# Side-chain changes in a minibinder against Antitoxin

The target was Antitoxin: MDAITYTQARKNFTQTMNNVCENHSPIIITRQNASPVVMMSLEDYNGVEETLYLLRSPKNAEHITKALQDLKDKKYTERKLIEK

The starting binder was: HSEELLEEFEEELEEIEELLRKLEKKIKKSKNPKSSSALSKFVRNLKIALSLISHIIELHSNHGGGGEDDEEVKELLELIKLIKKAVQEILKNQ

Computed backbone of the complex, before any changes:
Amino acid sequence: MDAITYTQARKNFTQTMNNVCENHSPIIITRQNASPVVMMSLEDYNGVEETLYLLRSPKNAEHITKALQDLKDKKYTERKLIEK
Amino acid sequence: HSEELLEEFEEELEEIEELLRKLEKKIKKSKNPKSSSALSKFVRNLKIALSLISHIIELHSNHGGGGEDDEEVKELLELIKLIKKAVQEILKNQ
């Protein structure tokens, strides 16, 4: 995971956010005398949570593949409801 | 204790990265674009998860490994082993 300083992030904040989102690559922001933070896109954060949830099933790859397909279908169904 | 866990983590990570490279190659060769898209996002999210887990484990090793730190590293290592098993099973079905 790549890291940049607070100064670098502040100087190029919009570009940093755009890069994180477009590249799907979280970045560490280091700060002097403070805890580092992670910047990642909301899409990737939600995707990672869903992916790790799927892996906690004690089932084989066939169930994981089916679960991925079910999640894709649920997302499509929700879009149809919203559009109405 | 901590050194053994860190070595095991690095070994598992190397194996998972190789399995993901193989899975990515199979995804590129797939005839079904919709299935390939779902698997591609899954692989991408796994890579992000591995990067986060690796960073957390690196932080715990820098703290010198207390008892609670060892339990968190063990839990993360079990999660990594679940990831490896899942990728292996997906590869068998592709």

All structures and binding changes here were predicted by computer, not observed in experiments.

## Contacts around target Leu71 and Leu55

The first candidate put tyrosine in place of the binder's Ser35 and alanine in place of its Glu89. Predicted binding remained comparable. Ser35, on helix 2, had no steady partner, whereas the tyrosine ring reached target Leu68 and Lys72. On helix 3, alanine gave up most of the glutamate's contact with target Ala61. The starting sequence stayed as the working design.

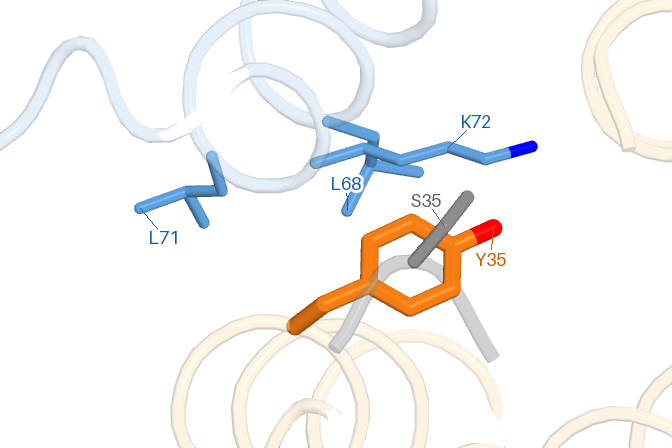
Tyrosine in place of Ser35 beside target Leu68, Leu71 and Lys72, with the old side chain gray, the new one orange and target residues blue. These views use one predicted model apiece and draw its polar contacts as dashes; a bond that most other predictions lack is treated as absent in the text.

Next came tyrosine in place of Ser35 with asparagine in place of Leu82. The modelled outcome was a more stable complex. Tyrosine again lay against target Leu68 and Lys72, while Asn82 brushed target Arg56 as well as Leu55. A polar amide may suit that arginine's neighborhood better than leucine, although neither change was tried alone. Both entered the working design.

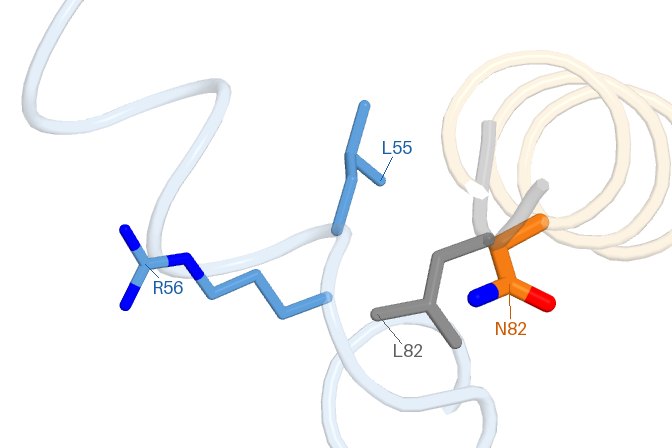
Asparagine in place of Leu82, near target Leu55 and Arg56.

With valine in place of Lys34, the working design's predicted affinity was retained. Lysine had only grazed target Leu71, and valine settled against it. That added hydrophobic contact apparently counted for little, and Lys34 stayed.

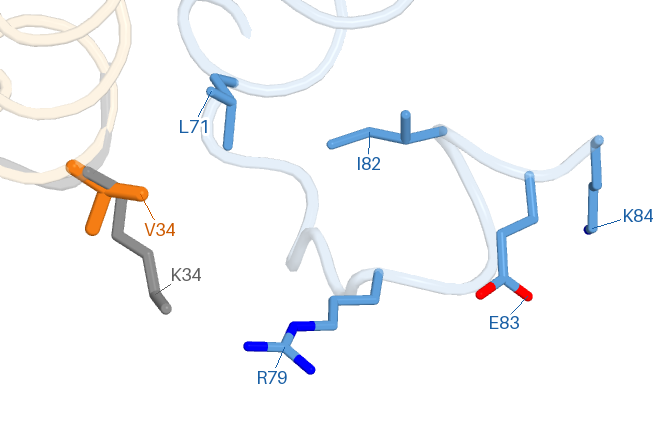
Valine in place of Lys34, with target residues including Leu71, Arg79 and Ile82.

For tryptophan in place of Phe42 and proline in place of Glu89, the bottom line was poorer predicted binding. Phenylalanine had rested on target Thr51 and Leu55, but the larger indole met Ile64 and Leu68 instead. Proline kept a faint contact with target Thr65, yet lacks the backbone NH that a helix uses for hydrogen bonding. Either change could have hurt, and both were dropped.

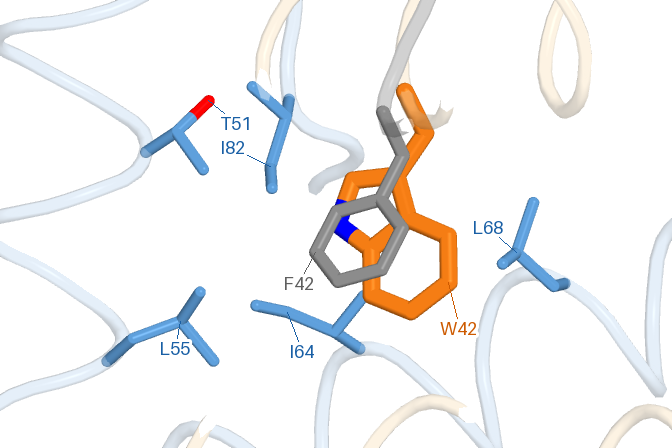
Tryptophan in place of Phe42, among target Thr51, Leu55, Ile64 and Leu68.

A binder with valine in place of Lys34 and lysine in place of Asn62 was expected to bind as avidly as the working design. Valine met target Leu71 again, while position 62 had no lasting target contact with either side chain. Neither was kept.

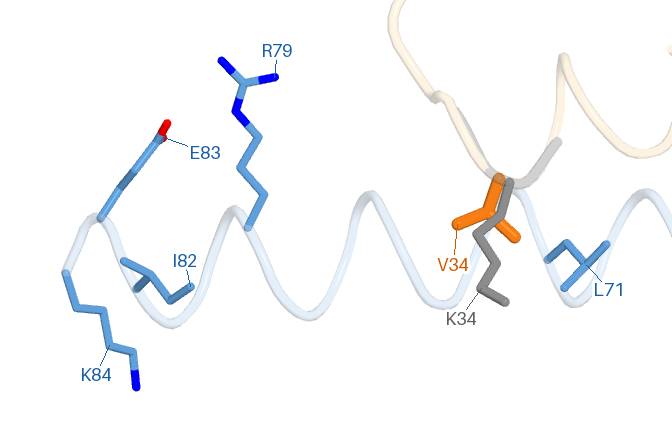
Valine in place of Lys34, shown with target Leu71, Ile82 and Glu83.

Valine in place of Lys34 plus glutamate in place of Asp70, set against the working design, gave a computed tie. The contact with target Leu71 reappeared, and the longer acid at position 70 kept its charge without engaging the target. The working design stood.

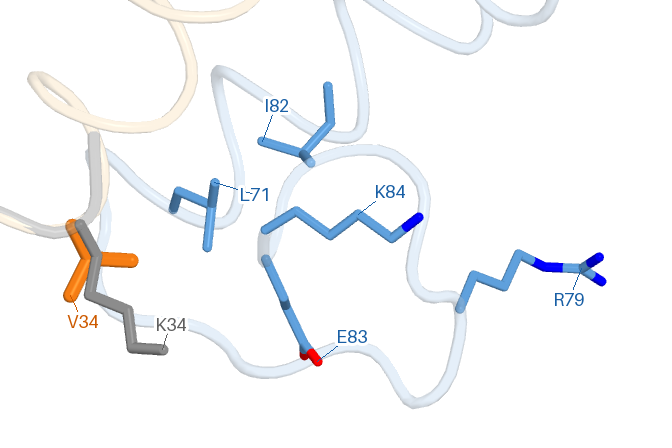
Valine in place of Lys34, shown with target Leu71, Arg79 and Lys84.

## The middle of helix 2 and the face of helix 3

Predicted binding improved with glycine in place of Ala49. The alanine methyl had pressed on target Leu52, whereas glycine only skimmed Val48 and Leu52. Meanwhile, binder Asn45 recovered hydrogen bonds to target Thr51 and the Gly47 backbone, and binder Phe42 regained target Leu68. These contacts had been lost when Tyr35 and Asn82 came in. Glycine usually costs helix stability, but removing the methyl may have let this helix seat better. Gly49 was carried forward.

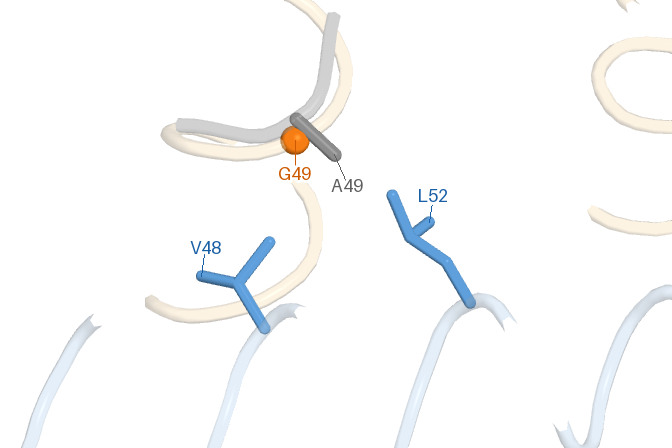
Glycine in place of Ala49, opposite target Val48 and Leu52.

Tyrosine in place of Lys41, together with glutamate in place of Asn93, left the complex's modelled stability about unchanged. Lys41 had hydrogen-bonded to the backbone of target Lys84, while tyrosine made only glancing contact with target Gly47 and Ile82. Glu93 lost a hydrogen bond to target Gln69 but still leaned on it and kept a backbone bond to target Lys72. The lost bonds seemed dispensable, though neither change was adopted.

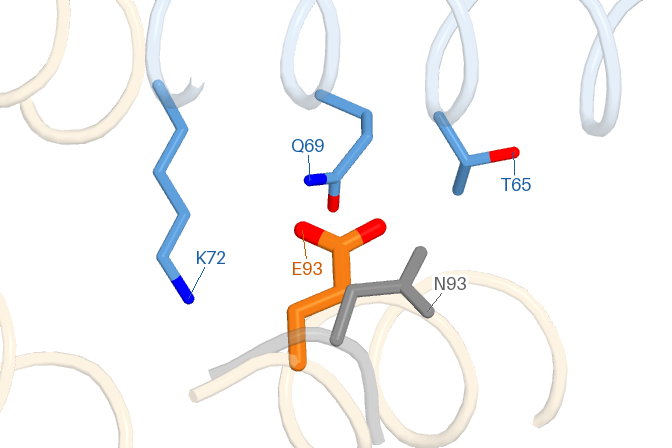
Glutamate in place of Asn93, near target Thr65, Gln69 and Lys72.

Computed affinity held steady with alanine in place of both Lys34 and Glu89. Position 34 shed faint contacts with target Tyr76 and Leu81, and position 89 drew back from target Thr65. Neither long, charged side chain appeared essential, but the working design kept them.

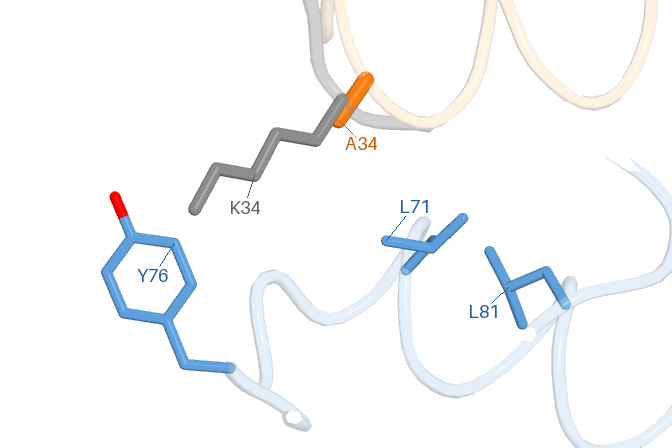
Alanine in place of Lys34, with target Leu71, Tyr76 and Leu81.

The verdict on leucine in place of His55 and valine in place of Ala86 was improved predicted binding. Leucine sat against target Ile28 as histidine had, offering it a fully nonpolar partner. Valine turned alanine's light touch on target Leu55 into firmer packing, though binder Asn82 lost a hydrogen bond to the target's Arg56 backbone. Better hydrophobic matching at either site could explain the gain, and both changes were kept.

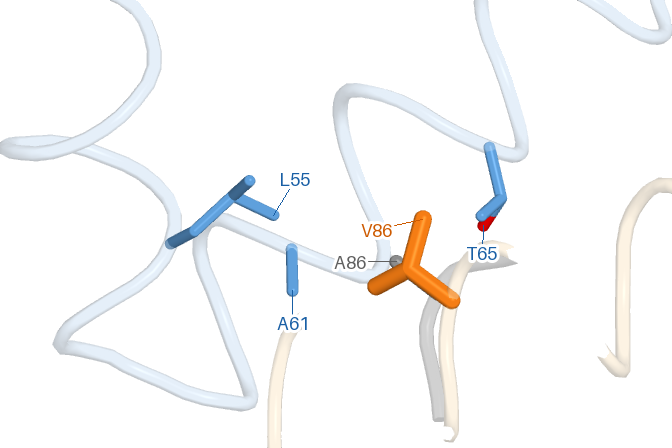
Valine in place of Ala86, beside target Leu55, Ala61 and Thr65.

## The rim and the patch around target Ile64

With arginine in place of Lys47, the binder was expected to hold the target as tightly as the working design did. The positive charge was conserved and neither residue made steady contact with the target, so a neutral result made sense. Lys47 stayed.

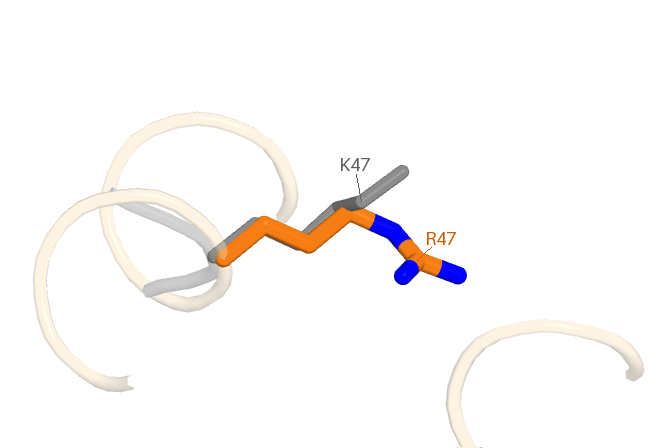
Arginine in place of Lys47, with no target residue close enough to draw.

Valine in place of Lys34 with proline in place of Lys92 drew level with the working design in predicted binding. Valine only brushed target Leu71 this time, and proline came just within reach of target Lys72. Binder Glu89 gained a hydrogen bond to target Thr65, while Val86 slipped off target Leu55 and Asn93 lost its backbone bond to target Lys72. Proline was perhaps tolerated so near the chain's end. Neither change was taken up.

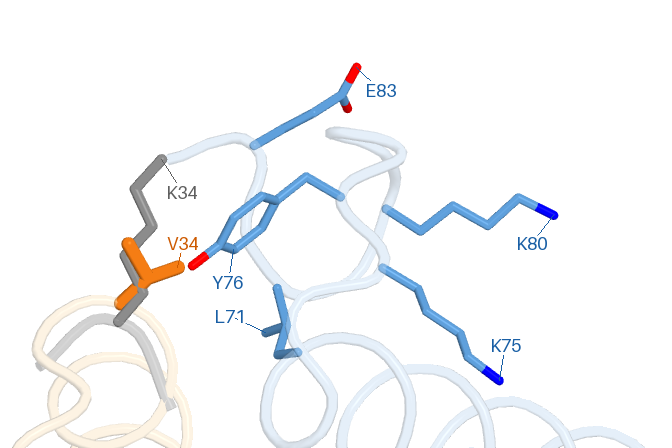
Valine in place of Lys34, with target residues including Leu71, Lys75 and Tyr76.

Modelled binding remained comparable with arginine in place of Glu10 and lysine in place of Glu71. These binder positions, on helices 1 and 3, had no consistent target partners before or after, which probably explains why reversing their charges mattered so little. Both glutamates stayed.

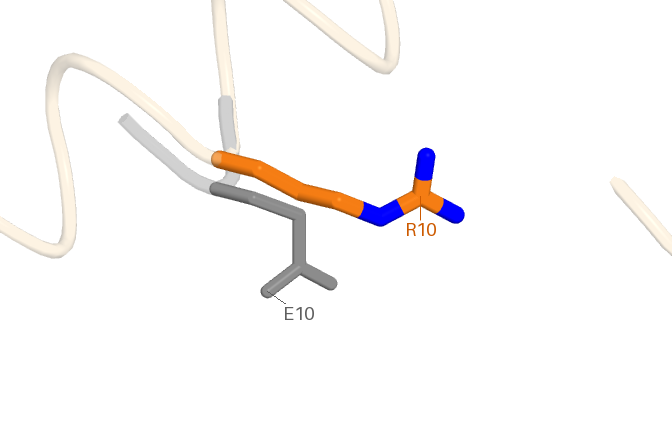
Arginine in place of Glu10, with no target residue near enough to show.

Tryptophan in place of Phe42, paired with glutamine in place of Glu89, was predicted to destabilize the complex severely. Phenylalanine had spanned target Thr51, Leu55, Ile64 and Leu68, and tryptophan lost the leucines. Binder Asn45 also lost its hydrogen bond and packing with target Thr51, although Gln89 sat more firmly on target Thr65. Both tryptophan candidates had fared worse, suggesting that indole fitted this patch poorly, but it was never tried alone. The pair was discarded.

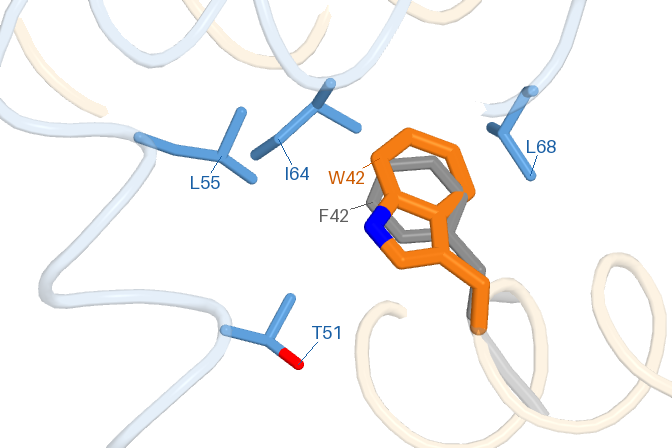
Tryptophan in place of Phe42, surrounded by target Thr51, Leu55, Ile64 and Leu68.

## Target Thr65 to Lys72 and outlying binder positions

With valine in place of Ala38 and glutamine in place of Asn93, predicted affinity improved over the working design. Valine nestled against target Leu71, which alanine had hardly reached. Glutamine, a methylene longer than asparagine, hydrogen-bonded to the backbone of target Thr65 and lay along Gln69, replacing a backbone bond to target Lys72. Binder Lys34 also closed on target Leu71. These gains apparently outweighed Phe42 leaving target Leu68 and Val86 leaving target Leu55. Both changes went forward, their separate contributions unknown.

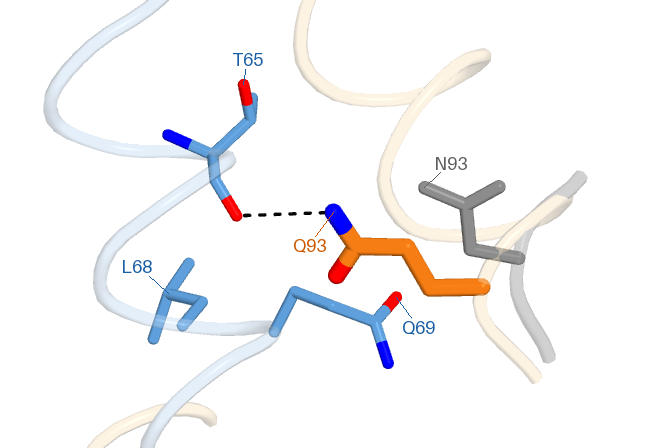
Glutamine in place of Asn93, beside target Thr65, Leu68 and Gln69.

The upshot of isoleucine in place of Leu13 and arginine in place of Lys47 was no real effect on computed binding. Both were conservative changes at positions that engaged the target neither before nor after, and neither was retained.

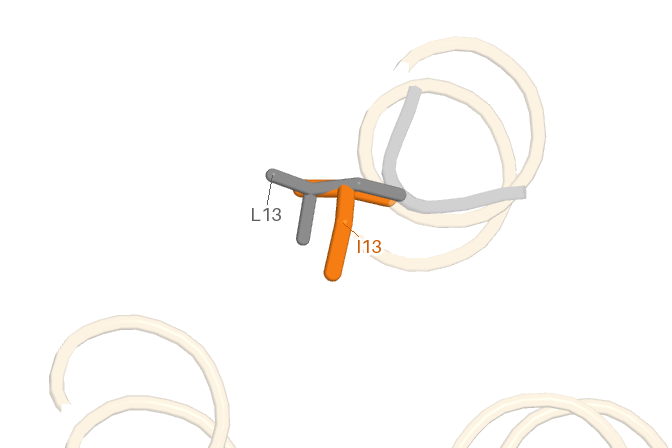
Isoleucine in place of Leu13, with no target residue within drawing distance.

A candidate with glutamine in place of Ser51 and alanine in place of Glu89 was expected to bind about as avidly as the working design. Glutamine kept serine's slight contact with target Met1 and added an equally slight one with Pro26. Alanine loosened the contact with target Thr65, which binder Val86 also lost. These shifts may have been minor or may have cancelled, and the working design stood.

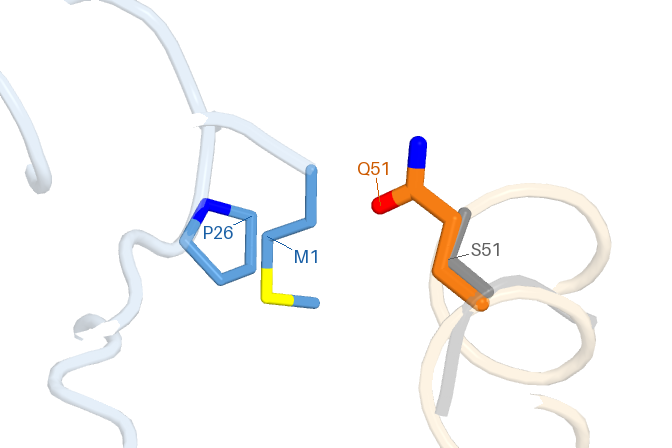
Glutamine in place of Ser51, near target Met1 and Pro26.

Arginine in place of Lys47 plus isoleucine in place of Leu91, versus the working design, came out as a predicted tie. Neither position gained or lost a steady target partner, and both changes were set aside.

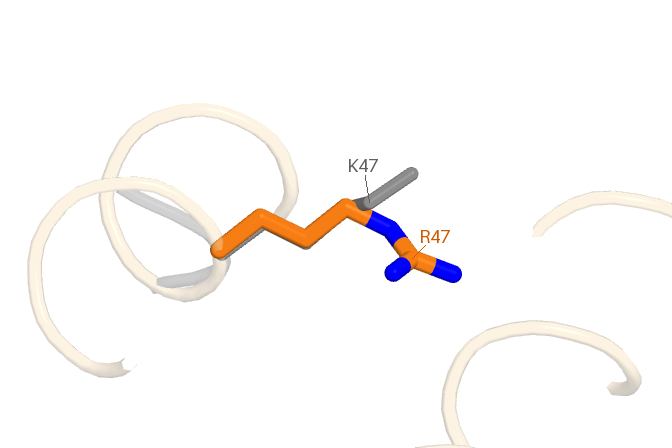
Arginine in place of Lys47, too far from the target for any of its residues to appear.

Predicted binding deteriorated with isoleucine in place of His60 and serine in place of Gln93. Position 60 had no stable target contact either way. Serine still touched target Gln69 and formed a backbone bond to Lys72, but the hydrogen bond to the target's Thr65 backbone vanished. Binder Val86 and Glu89 also came off that threonine, although Phe42 regained target Leu68. Serine was plausibly too short to secure this end of helix 3, but an indirect effect of Ile60 could not be excluded. Both were dropped.

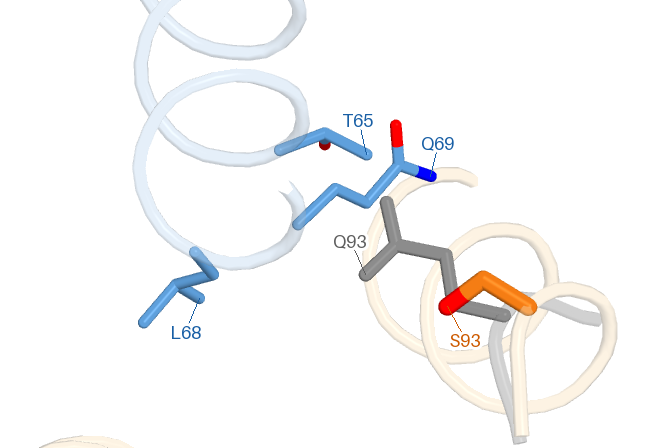
Serine in place of Gln93, near target Thr65, Leu68 and Gln69.

## The interface as a whole

The best design carried Tyr35, Val38, Gly49, Leu55, Asn82, Val86 and Gln93. It was predicted to bind far better than the starting binder, and its interface was modelled with confidence.

Its sequence was: HSEELLEEFEEELEEIEELLRKLEKKIKKSKNPKYSSVLSKFVRNLKIGLSLISLIIELHSNHGGGGEDDEEVKELLELIKNIKKVVQEILKQQ

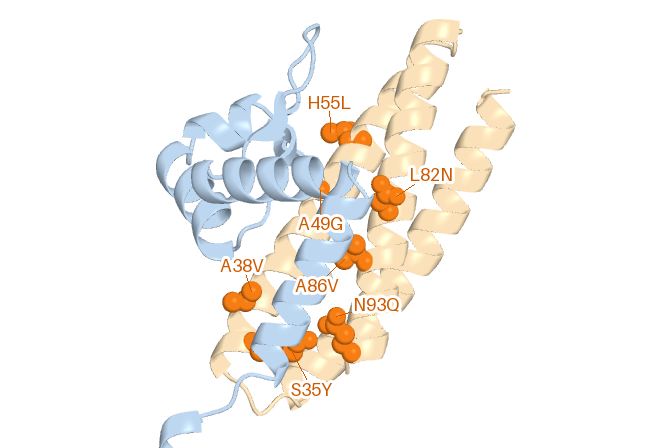
The whole final complex, with the target pale blue, the binder pale orange and side chains that differ from the start as orange spheres.

The predictions favored a mostly nonpolar face along binder helix 2. Tyr35 and Val38 covered the area around target Leu71, and Phe42 lay across target Thr51, Leu55 and Ile64. Further along, binder Ile48 met target Pro26 and Val48, binder Leu52 met target Met1 and Met40, and binder Leu55 met target Ile28. Polar links ran from Asn45 to target Thr51, from Arg44 to target His24 and, as a salt bridge, from Lys41 to target Glu43. Glycine was preferred to alanine at position 49, the only gain traced to a single change.

On helix 3, the favored design had aliphatic side chains at positions 79, 86 and 90, with amides at 82 and 93 that could hydrogen-bond to the target's backbone. The predictions argued against tryptophan at 42 and, less certainly, proline at 89 and serine at 93, though each was seen only alongside another change. They gave no reason to replace Lys34 or to adjust charges away from the interface.